# Reading a minibinder interface on arsenate reductase

The target was an arsenate reductase from Salinivirgaceae, possibly a single domain of the full protein. The binder was a helical minibinder of 94 residues.

Target sequence: MATTVLILSDKNETRSLILEGWLKYYAKSDAEITSAGLESGKLNLIAAKAMMEAVIDITKYKSKALDSLENDNFDHIITLTEEAHKLTLNKFPKAQIHHKPTLHPLNENDEDMEKLKKHRKTVNELEEYAMEFTHKHIRKLI

Starting binder: MSVEEYAEELLRKYRERVRENPSLSAEEAQKIIFNELVELVEEGEIDSEEFLDIVRLVLYYLRKGGRGGLSDEEVEEFMEYLAEEAMEFLRARQ

Structure prediction before any mutation:
């Protein structure tokens, strides 16, 4: 059976969708990757643009709330915010919990190019994390 | 050939075409190299997953060590072209 991974953040709009894209790429068929937020939201198009530059298409990914998920059995849960982490500590006793606090890249006051640069930085950070996570927990990477 | 070997060959060919054919624009060289990669998929030599892996490895090489006689602008233009065309190609095959 494939390894099951949940990625959890506050709204499932940016960081968790980026990481979902990366984990799906690196884990291939060896894992089922789901992302969700404490609330549902809307895909951040700047994040989608930054991921598209890396040839990973997340434009069809759907923002979901944790409470909307039918499956509650996960081998691993990756939490990207303190609030998401606190929620999981007593709710998922069978899962291995991984906390990867990740800075939210969107500042509405930034100019468009600066917004994109910050999102690219987050994309690169989460790619590195996804590679390490996949290699350690899902499938050996070369 | 491995994904790594295809990626290295693609970069070598791009650099050669740009350096050895001064009348050939960078845009023309980019199109030629990309079409050769597409042909490998169409001929069945590589599949779409291998195609994506090759493209992403080329982008990685360009970002990390990518000069090889190319200016920063030439590297960035090639990366942008490759990402856009590869994304379009992969979406069309879904």
């Amino acid at each position: 059976m494939a390894t099951t991974v949940l990625i959890l953040s506050d709204k499932n709009e940016t960081r968790s969708l980026i990481l979902e894209g990366w984990l799906k790429y690196y884990a291939k068929s060896d894992a089922e990757i789901t992302s969700a937020g404490l609330e549902s939201g809307k895909l951040n198009l700047i994040a989608a643009k930054a991921m598209m530059e890396a040839v990973i298409d997340i434009t069809k990914y759907k923002s979901k709330a944790l409470d909307s998920l039918e499956n509650d059995n996960f081998d691993h849960i990756i939490t990207l915010t303190e609030e998401a982490h606190k929620l999981t500590l007593n709710k998922f006793p069978k899962a291995q919990i991984h906390h990867k606090p990740t800075l939210h890249p969107l500042n509405e006051n930034d100019e468009d190019m600066e917004k994109l640069k910050k999102h690219r930085k987050t994309v690169n950070e989460l790619e590195e994390y996804a590679m390490e996570f996949t290699h350690k927990h899902i499938r050996k990477l070369i | 050939m491995s994904v790594e070997e295809y990626a290295e060959e693609l970069l070598r060919k791009y650099r050669e075409r740009v350096r050895e054919n001064p009348s050939l624009s960078a845009e023309e060289a980019q199109k030629i190299i990309f079409n050769e990669l597409v042909e490998l998929v169409e001929e069945g030599e590589i599949d779409s997953e291998e195609f994506l892996d090759i493209v992403r490895l080329v982008l990685y090489y360009l970002r990390k060590g990518g000069r090889g006689g190319l200016s920063d602008e030439e590297v960035e233009e090639f990366m942008e072209y490759l990402a856009e065309e590869a994304m379009e190609f992969l979406r069309a095959r879904q």

The site combined aromatic target residues (W22, Y25, Y26) and nearby K28, a helix-and-loop stretch from M52 to T59, and an acidic helix carrying N124, E127, E128 and M131. The starting binder met it with E49, L52, D53 and R56 on helix 3, and M87 and R91 on helix 4.

No binding was measured; every structure and outcome here came from a prediction model. Each design was made from, and compared with, the best so far: the incumbent.

## 1. E80K/A83S

The predicted effect of E80K/A83S was favorable for binding, and this became the incumbent. Both positions lay on helix 4. Position 80 had no stable target contact either way. A83 had grazed target M52, E53 and V55, and the more polar serine grazed only E53 and V55. These contacts did not explain the gain.

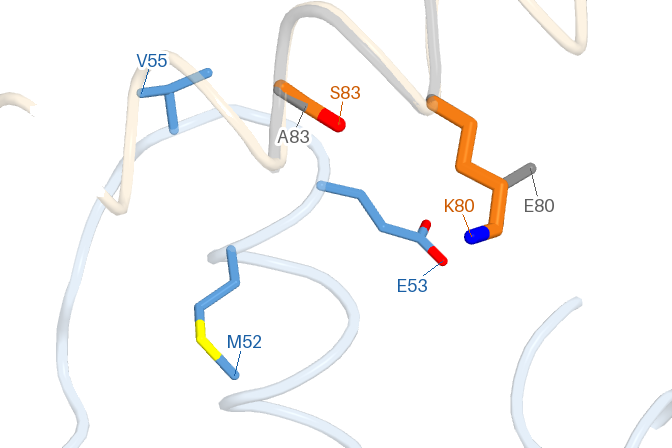
A83S and E80K near target M52, E53 and V55, with old side chains gray, new ones orange and target residues blue. These views use one predicted model apiece and draw its polar contacts as dashes; the text counts only contacts that most of the models share.

## 2. R56A

Bearing R56A, the binder was predicted to bind far less strongly, and the substitution was dropped. From helix 3, R56 had rested against target W22 and Y25, hydrogen-bonded to the A54 backbone and formed a salt bridge with E127. Alanine has neither the reach nor the charge for this, which probably explains why the model could no longer place the binder reliably.

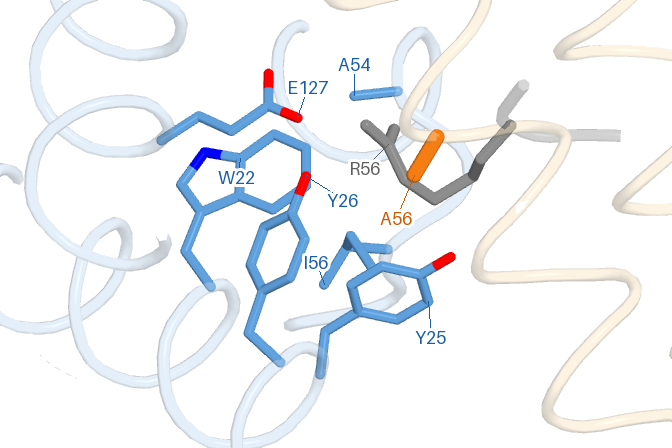
R56A with target W22, Y25, Y26, A54, I56 and E127.

## 3. R56K

Our model estimated that R56K greatly diminished binding, so arginine stayed. Lysine still met target W22, Y25 and the A54 backbone, and added I56, but missed the E127 salt bridge. Binder E49 and R91 also lost contacts. Positive charge alone seemed insufficient: arginine's longer, forked side chain can engage more partners at once.

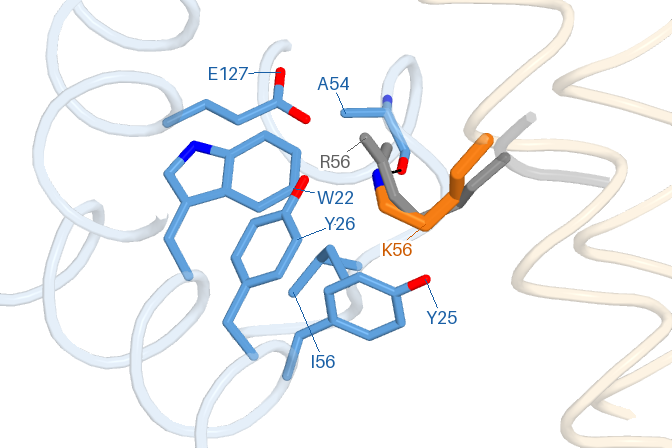
R56K with target W22, Y25, Y26, A54, I56 and E127.

## 4. E4K/A86V/R91P

E4K/A86V/R91P was expected to lower affinity sharply and was discarded. Position 4, on helix 1, stayed clear of the target, and position 86 only brushed target V55 before and after. Proline erased R91's salt bridge to target D57 and hydrogen bond to T59, and may have distorted helix 4. That made it the likeliest culprit, though it was not tested alone.

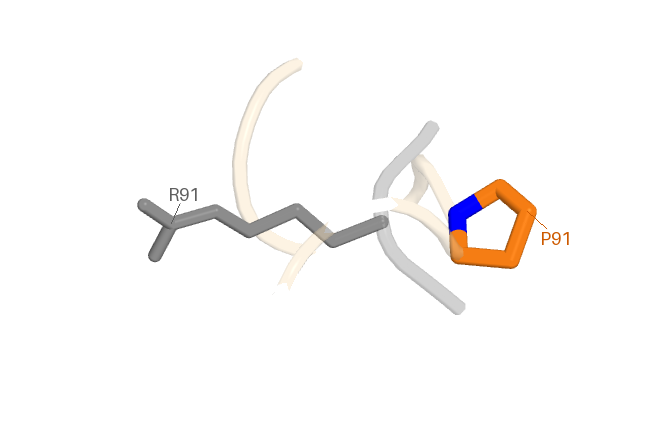
R91P, with the old binder laid onto the new pose and no target residue close enough to draw.

## 5. R91K

Next came R91K, which diminished predicted binding and was not kept. Lysine merely skimmed target M52 and D57, losing arginine's bonds to D57 and T59. Binder K64 gained a salt bridge with target E128, apparently too little to compensate. Arginine's reach again seemed to matter.

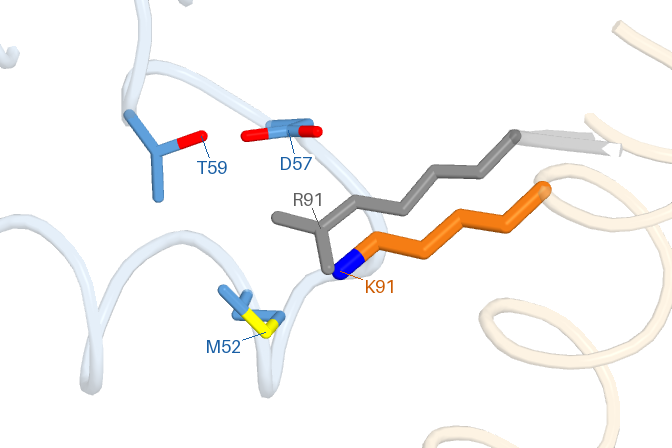
R91K with target M52, D57 and T59.

## 6. R56F

With R56F, the modelled association deteriorated badly, and the incumbent stood. No dependable binding arrangement emerged. A phenyl ring might seem suited to target W22 and Y25, but it cannot bond to the A54 backbone or E127. All the replacements pointed to a need for length, charge and hydrogen bonding together.

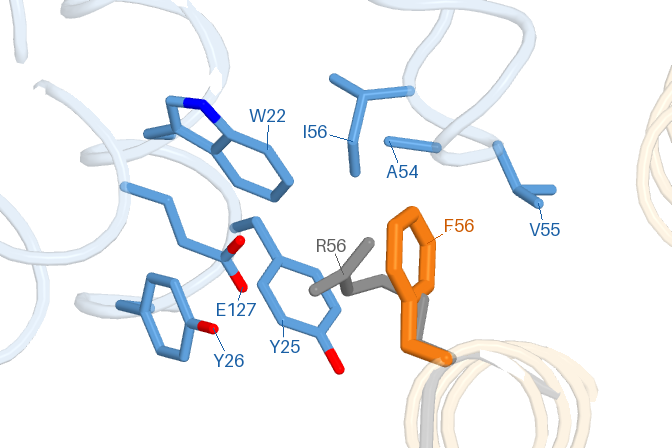
R56F, laid onto the earlier design's pose, with target W22, Y25, Y26, A54, V55, I56 and E127.

## 7. Y61W

For Y61W, the computed effect was favorable, making it the new incumbent. Neither ring made lasting target contact from this helix 3 position. Its neighbor Y60, however, now lay against target E127 and E128 and hydrogen-bonded to E128, while binder R91 let go of target T59. The larger tryptophan may have helped indirectly by repositioning Y60.

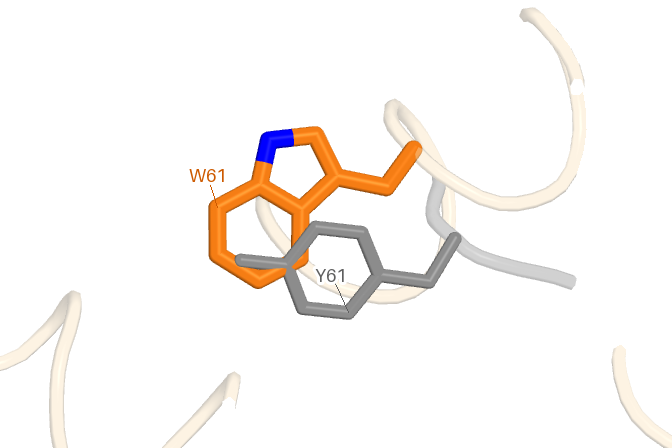
Y61W, with no target residue close enough to draw.

## 8. D53E/R91Q

Carrying D53E/R91Q, the binder was predicted to bind much less strongly and was set aside. Binder D53 had hydrogen-bonded to target Y25 and paired with K28; the longer glutamate only grazed Y25. Neutral glutamine lost R91's salt bridge to target D57, and binder Y60 lost its packing too. Either substitution could have been responsible.

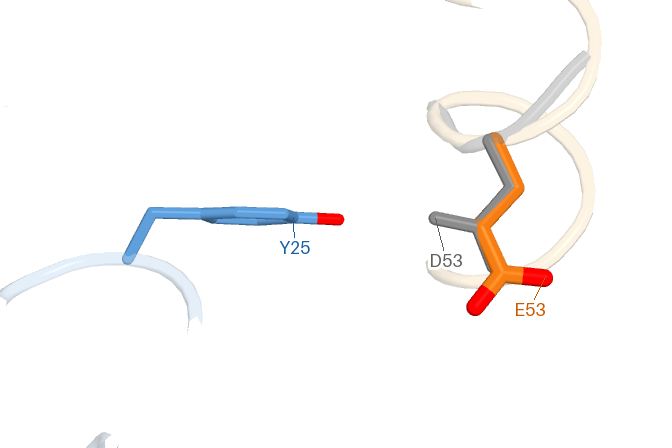
D53E near target Y25, with the old binder laid onto the new pose.

## 9. D53I/K64N/R91N

The model estimated that D53I/K64N/R91N severely diminished binding, and none was retained. In the incumbent, these positions formed salt bridges with target K28, E128 and D57, respectively. All the replacements were uncharged, and the complex could not be modelled with confidence. Lost charge pairing was a plausible cause.

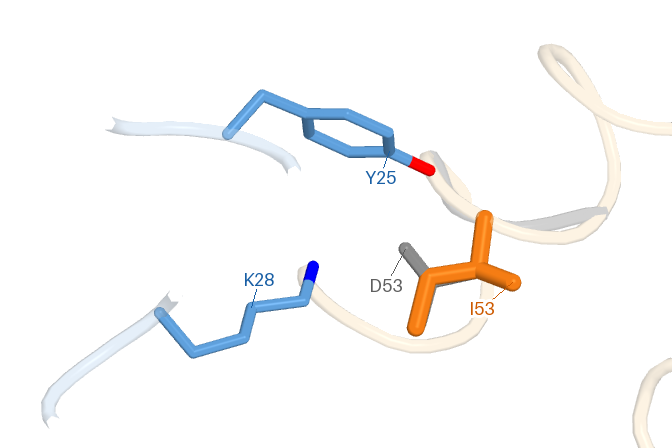
D53I, laid onto the earlier design's pose, with target Y25 and K28.

## 10. L52M/D53Y/M87R

L52M/D53Y/M87R was expected to lower affinity substantially and was rejected. Binder L52 had nestled against target Y25 and V55, whereas methionine hardly reached Y25. Tyrosine traded the salt bridge to target K28 for packing and hydrogen bonds around Y25, Y26 and R139. Arginine gave up M87's broad contact with target M52, V55, I56 and D57, meeting only E53 and V55. The binder shifted, and its new contacts apparently did not make up for the old.

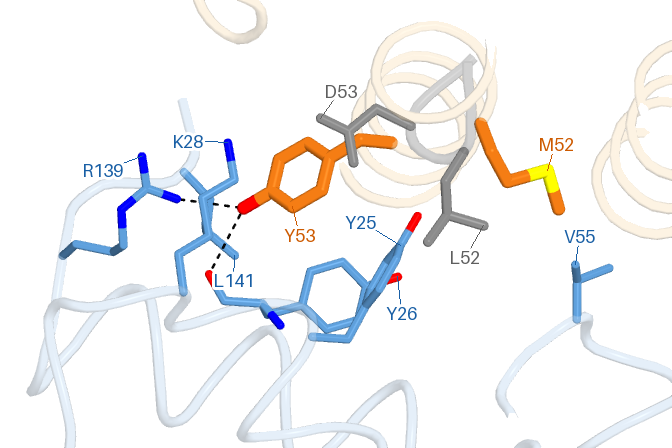
D53Y and L52M with target Y25, Y26, K28, V55, R139 and L141.

## 11. L59Y/S83N

This design examined L59Y/S83N. Predicted binding fell steeply, and both were dropped. Binder L59, on helix 3, had lightly touched target V55, while S83 hydrogen-bonded to the target E53 backbone in the incumbent. Both replacements were larger and may have crowded this stretch, but the binder's placement was too uncertain to tell.

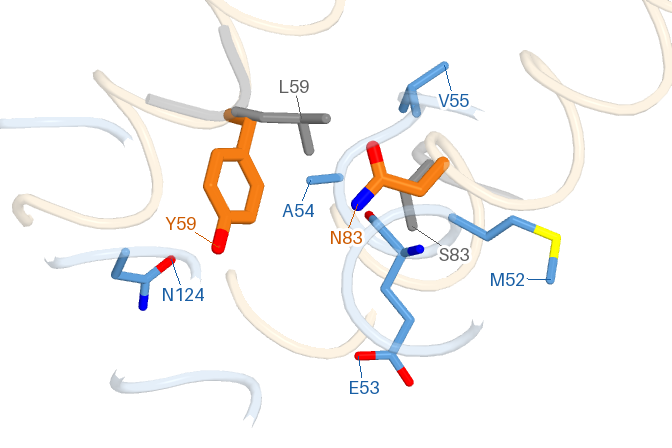
S83N and L59Y, laid onto the earlier design's pose, with target M52, E53, A54, V55 and N124.

## 12. K64R

With K64R, the predicted association deteriorated, so lysine stayed. Arginine kept this helix 3 position's salt bridge to target E128 without adding a partner. Meanwhile binder Y60 lost its packing against target E127, E128 and M131, which may have been the cost.

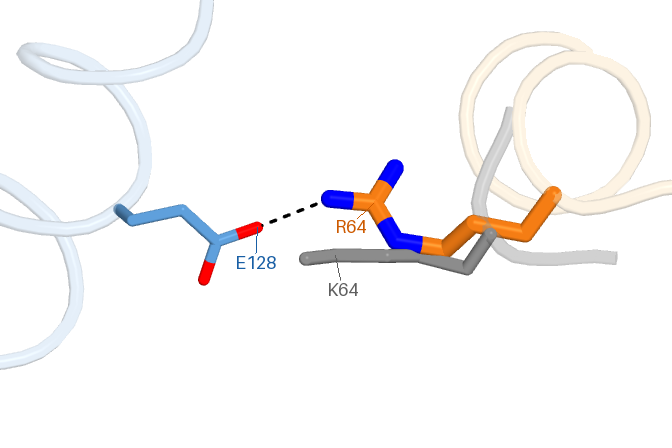
K64R with target E128.

## 13. K64H

The modelled effect of K64H was unfavorable, leaving the incumbent in place. Histidine, shorter and mostly uncharged, replaced the salt bridge to target E128 with a hydrogen bond. Binder R63 also lost its salt bridge to E128. This acidic patch seemed to prefer a full positive charge.

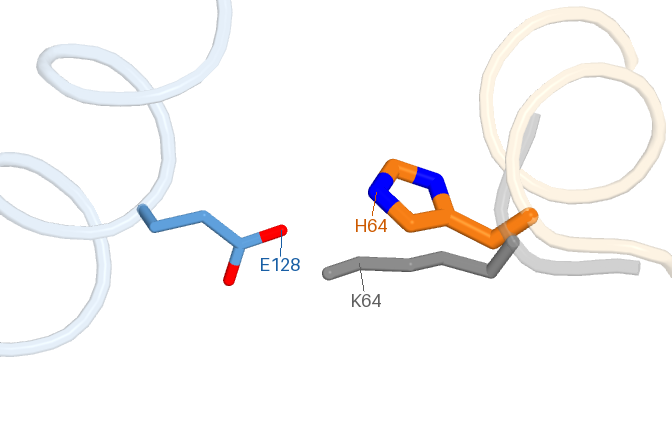
K64H with target E128.

## 14. L24M/S48V/G68F

Bearing L24M/S48V/G68F, the binder was predicted to bind more strongly, and all three were carried forward. Positions 24 and 68 lay in loops and 48 on helix 3, none in steady contact before or after. Binder R56 left target W22 for I56 and the V55 backbone, A86 settled against V55, and L52 lost its packing. The benefit was presumably indirect and could not be assigned to one substitution.

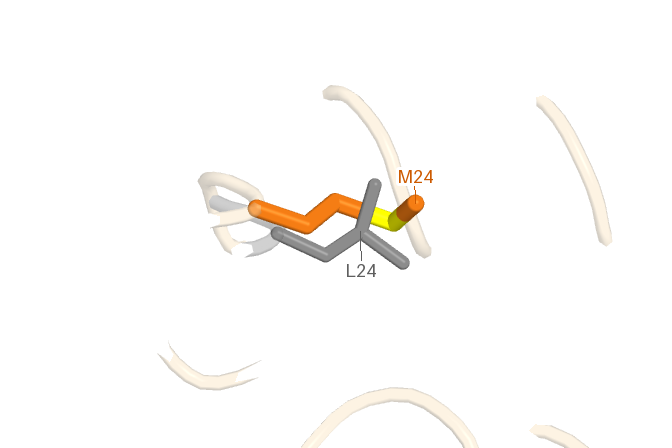
L24M, with the old binder laid onto the new pose and no target residue close enough to draw.

## 15. Q30K/L57R

Our model estimated that Q30K/L57R greatly diminished binding, and the pair was discarded. Neither position, on helices 2 and 3, engaged the target before or after, so contacts offered no explanation. Replacing a leucine with a charged residue might have disturbed the binder's own packing.

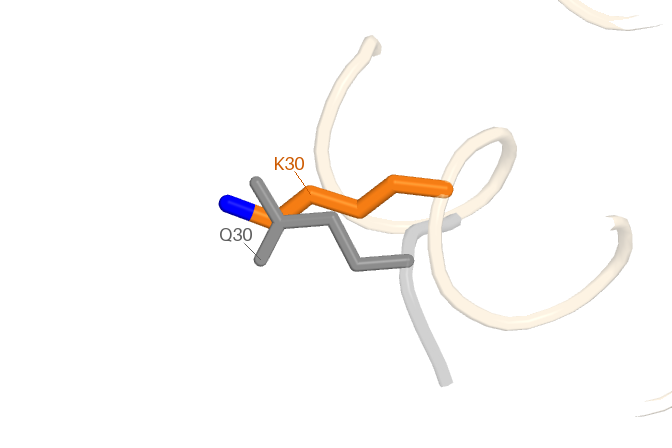
Q30K, with no target residue close enough to draw.

## 16. R63N

R63N was expected to lower affinity sharply, so arginine remained. From helix 3, R63 had formed a salt bridge with target E127, while the short, neutral asparagine made no lasting contact. The binder shifted, and its R56 lost hold of target I56 and the V55 backbone. The salt bridge probably helped keep the helix seated.

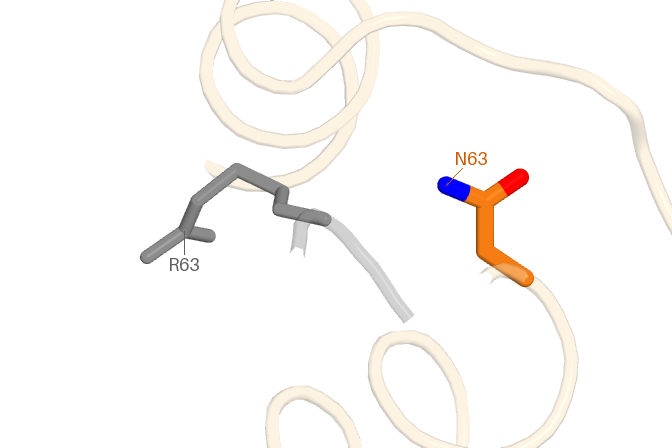
R63N, with the old binder laid onto the new pose and no target residue close enough to draw.

## 17. A86M

Here the substitution was A86M, which strongly diminished computed binding and was dropped. Both side chains rested on target V55. Elsewhere, binder D53 lost its salt bridge to target K28 and Y60 left M131, although binder L52 and E76 gained contacts. The extra bulk on helix 4 may have nudged the interface out of register.

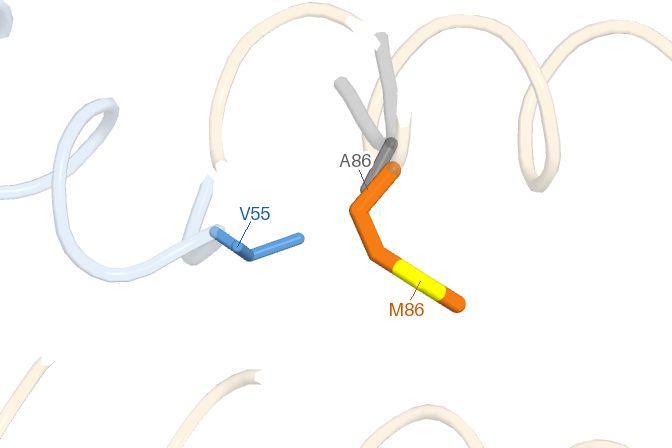
A86M with target V55.

## 18. L59E/Y60R

With L59E/Y60R, the modelled association deteriorated greatly, and neither was kept. Arginine preserved Y60's packing against target E127 and M131 and formed salt bridges with E127 and E128. But where binder L59 had brushed target E53 and V55, glutamate put a negative charge near E127. Repulsion may have outweighed the new bridges, though neither substitution was tested alone.

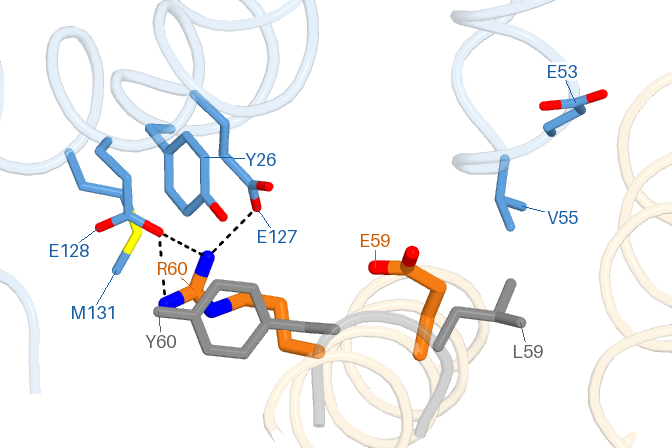
Y60R and L59E with target Y26, E53, V55, E127, E128 and M131.

## 19. K64R

On the current incumbent, the predicted effect of K64R was favorable, and it was kept. Lysine had engaged only target E128. Arginine bridged E127 and E128, lay against N124 and hydrogen-bonded to its backbone, while binder Y60 and R63 gained packing. The same substitution had scored worse in design 12, before L24M/S48V/G68F, suggesting that arginine paid off only when placed to reach additional partners.

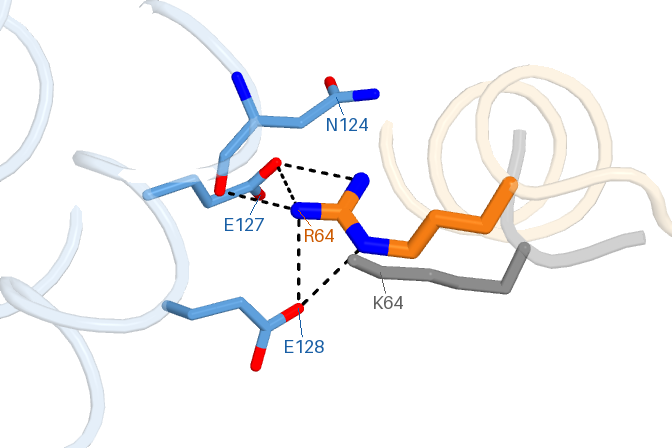
K64R with target N124, E127 and E128.

## What this target wants

Design 19 was the best overall, carrying L24M/S48V/Y61W/K64R/G68F/E80K/A83S. It was predicted to bind far better than the start, with a confidently modelled interface.

Final binder: MSVEEYAEELLRKYRERVRENPSMSAEEAQKIIFNELVELVEEGEIDVEEFLDIVRLVLYWLRRGGRFGLSDEEVEEFMKYLSEEAMEFLRARQ

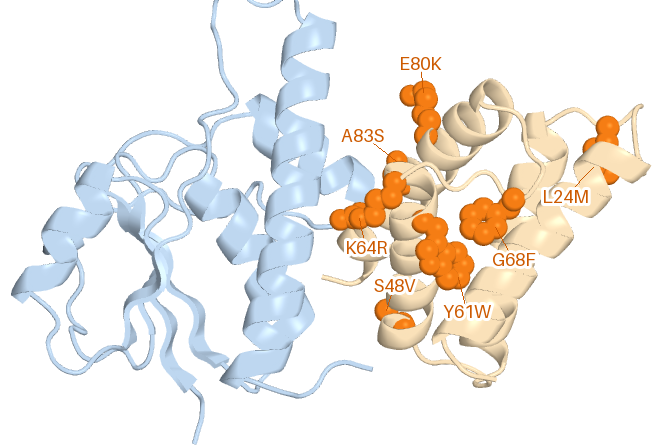
The final complex, with the target pale blue, the binder pale orange and side chains that differ from the start as orange spheres.

The predictions favored an interface led by helix 3. At one end, acidic binder residues E49 and D53 paired with target K28, and D53 also bonded to Y25. In the middle, position 56 needed arginine, which finally lay against target Y25, V55 and I56 and bonded to the V55 backbone. At the other end, binder R63 and R64 met target N124 and the acidic E127/E128 patch, while Y60's ring covered those glutamates and M131. Arginine's advantage over lysine at 64 depended on the rest of the binder.

On helix 4, the predictions favored small residues at 83 and 86, beside target E53 and V55, methionine at 87 across target M52, V55 and D57, and arginine at 91 opposite D57.

They disfavored replacing R56, R63 or R91, or adding bulk at 86. Less certainly, because several substitutions came together, they argued against altering binder D53 or placing an acid near target E127. Positions without target contact also moved the predictions in both directions, so they should not be treated as free to change.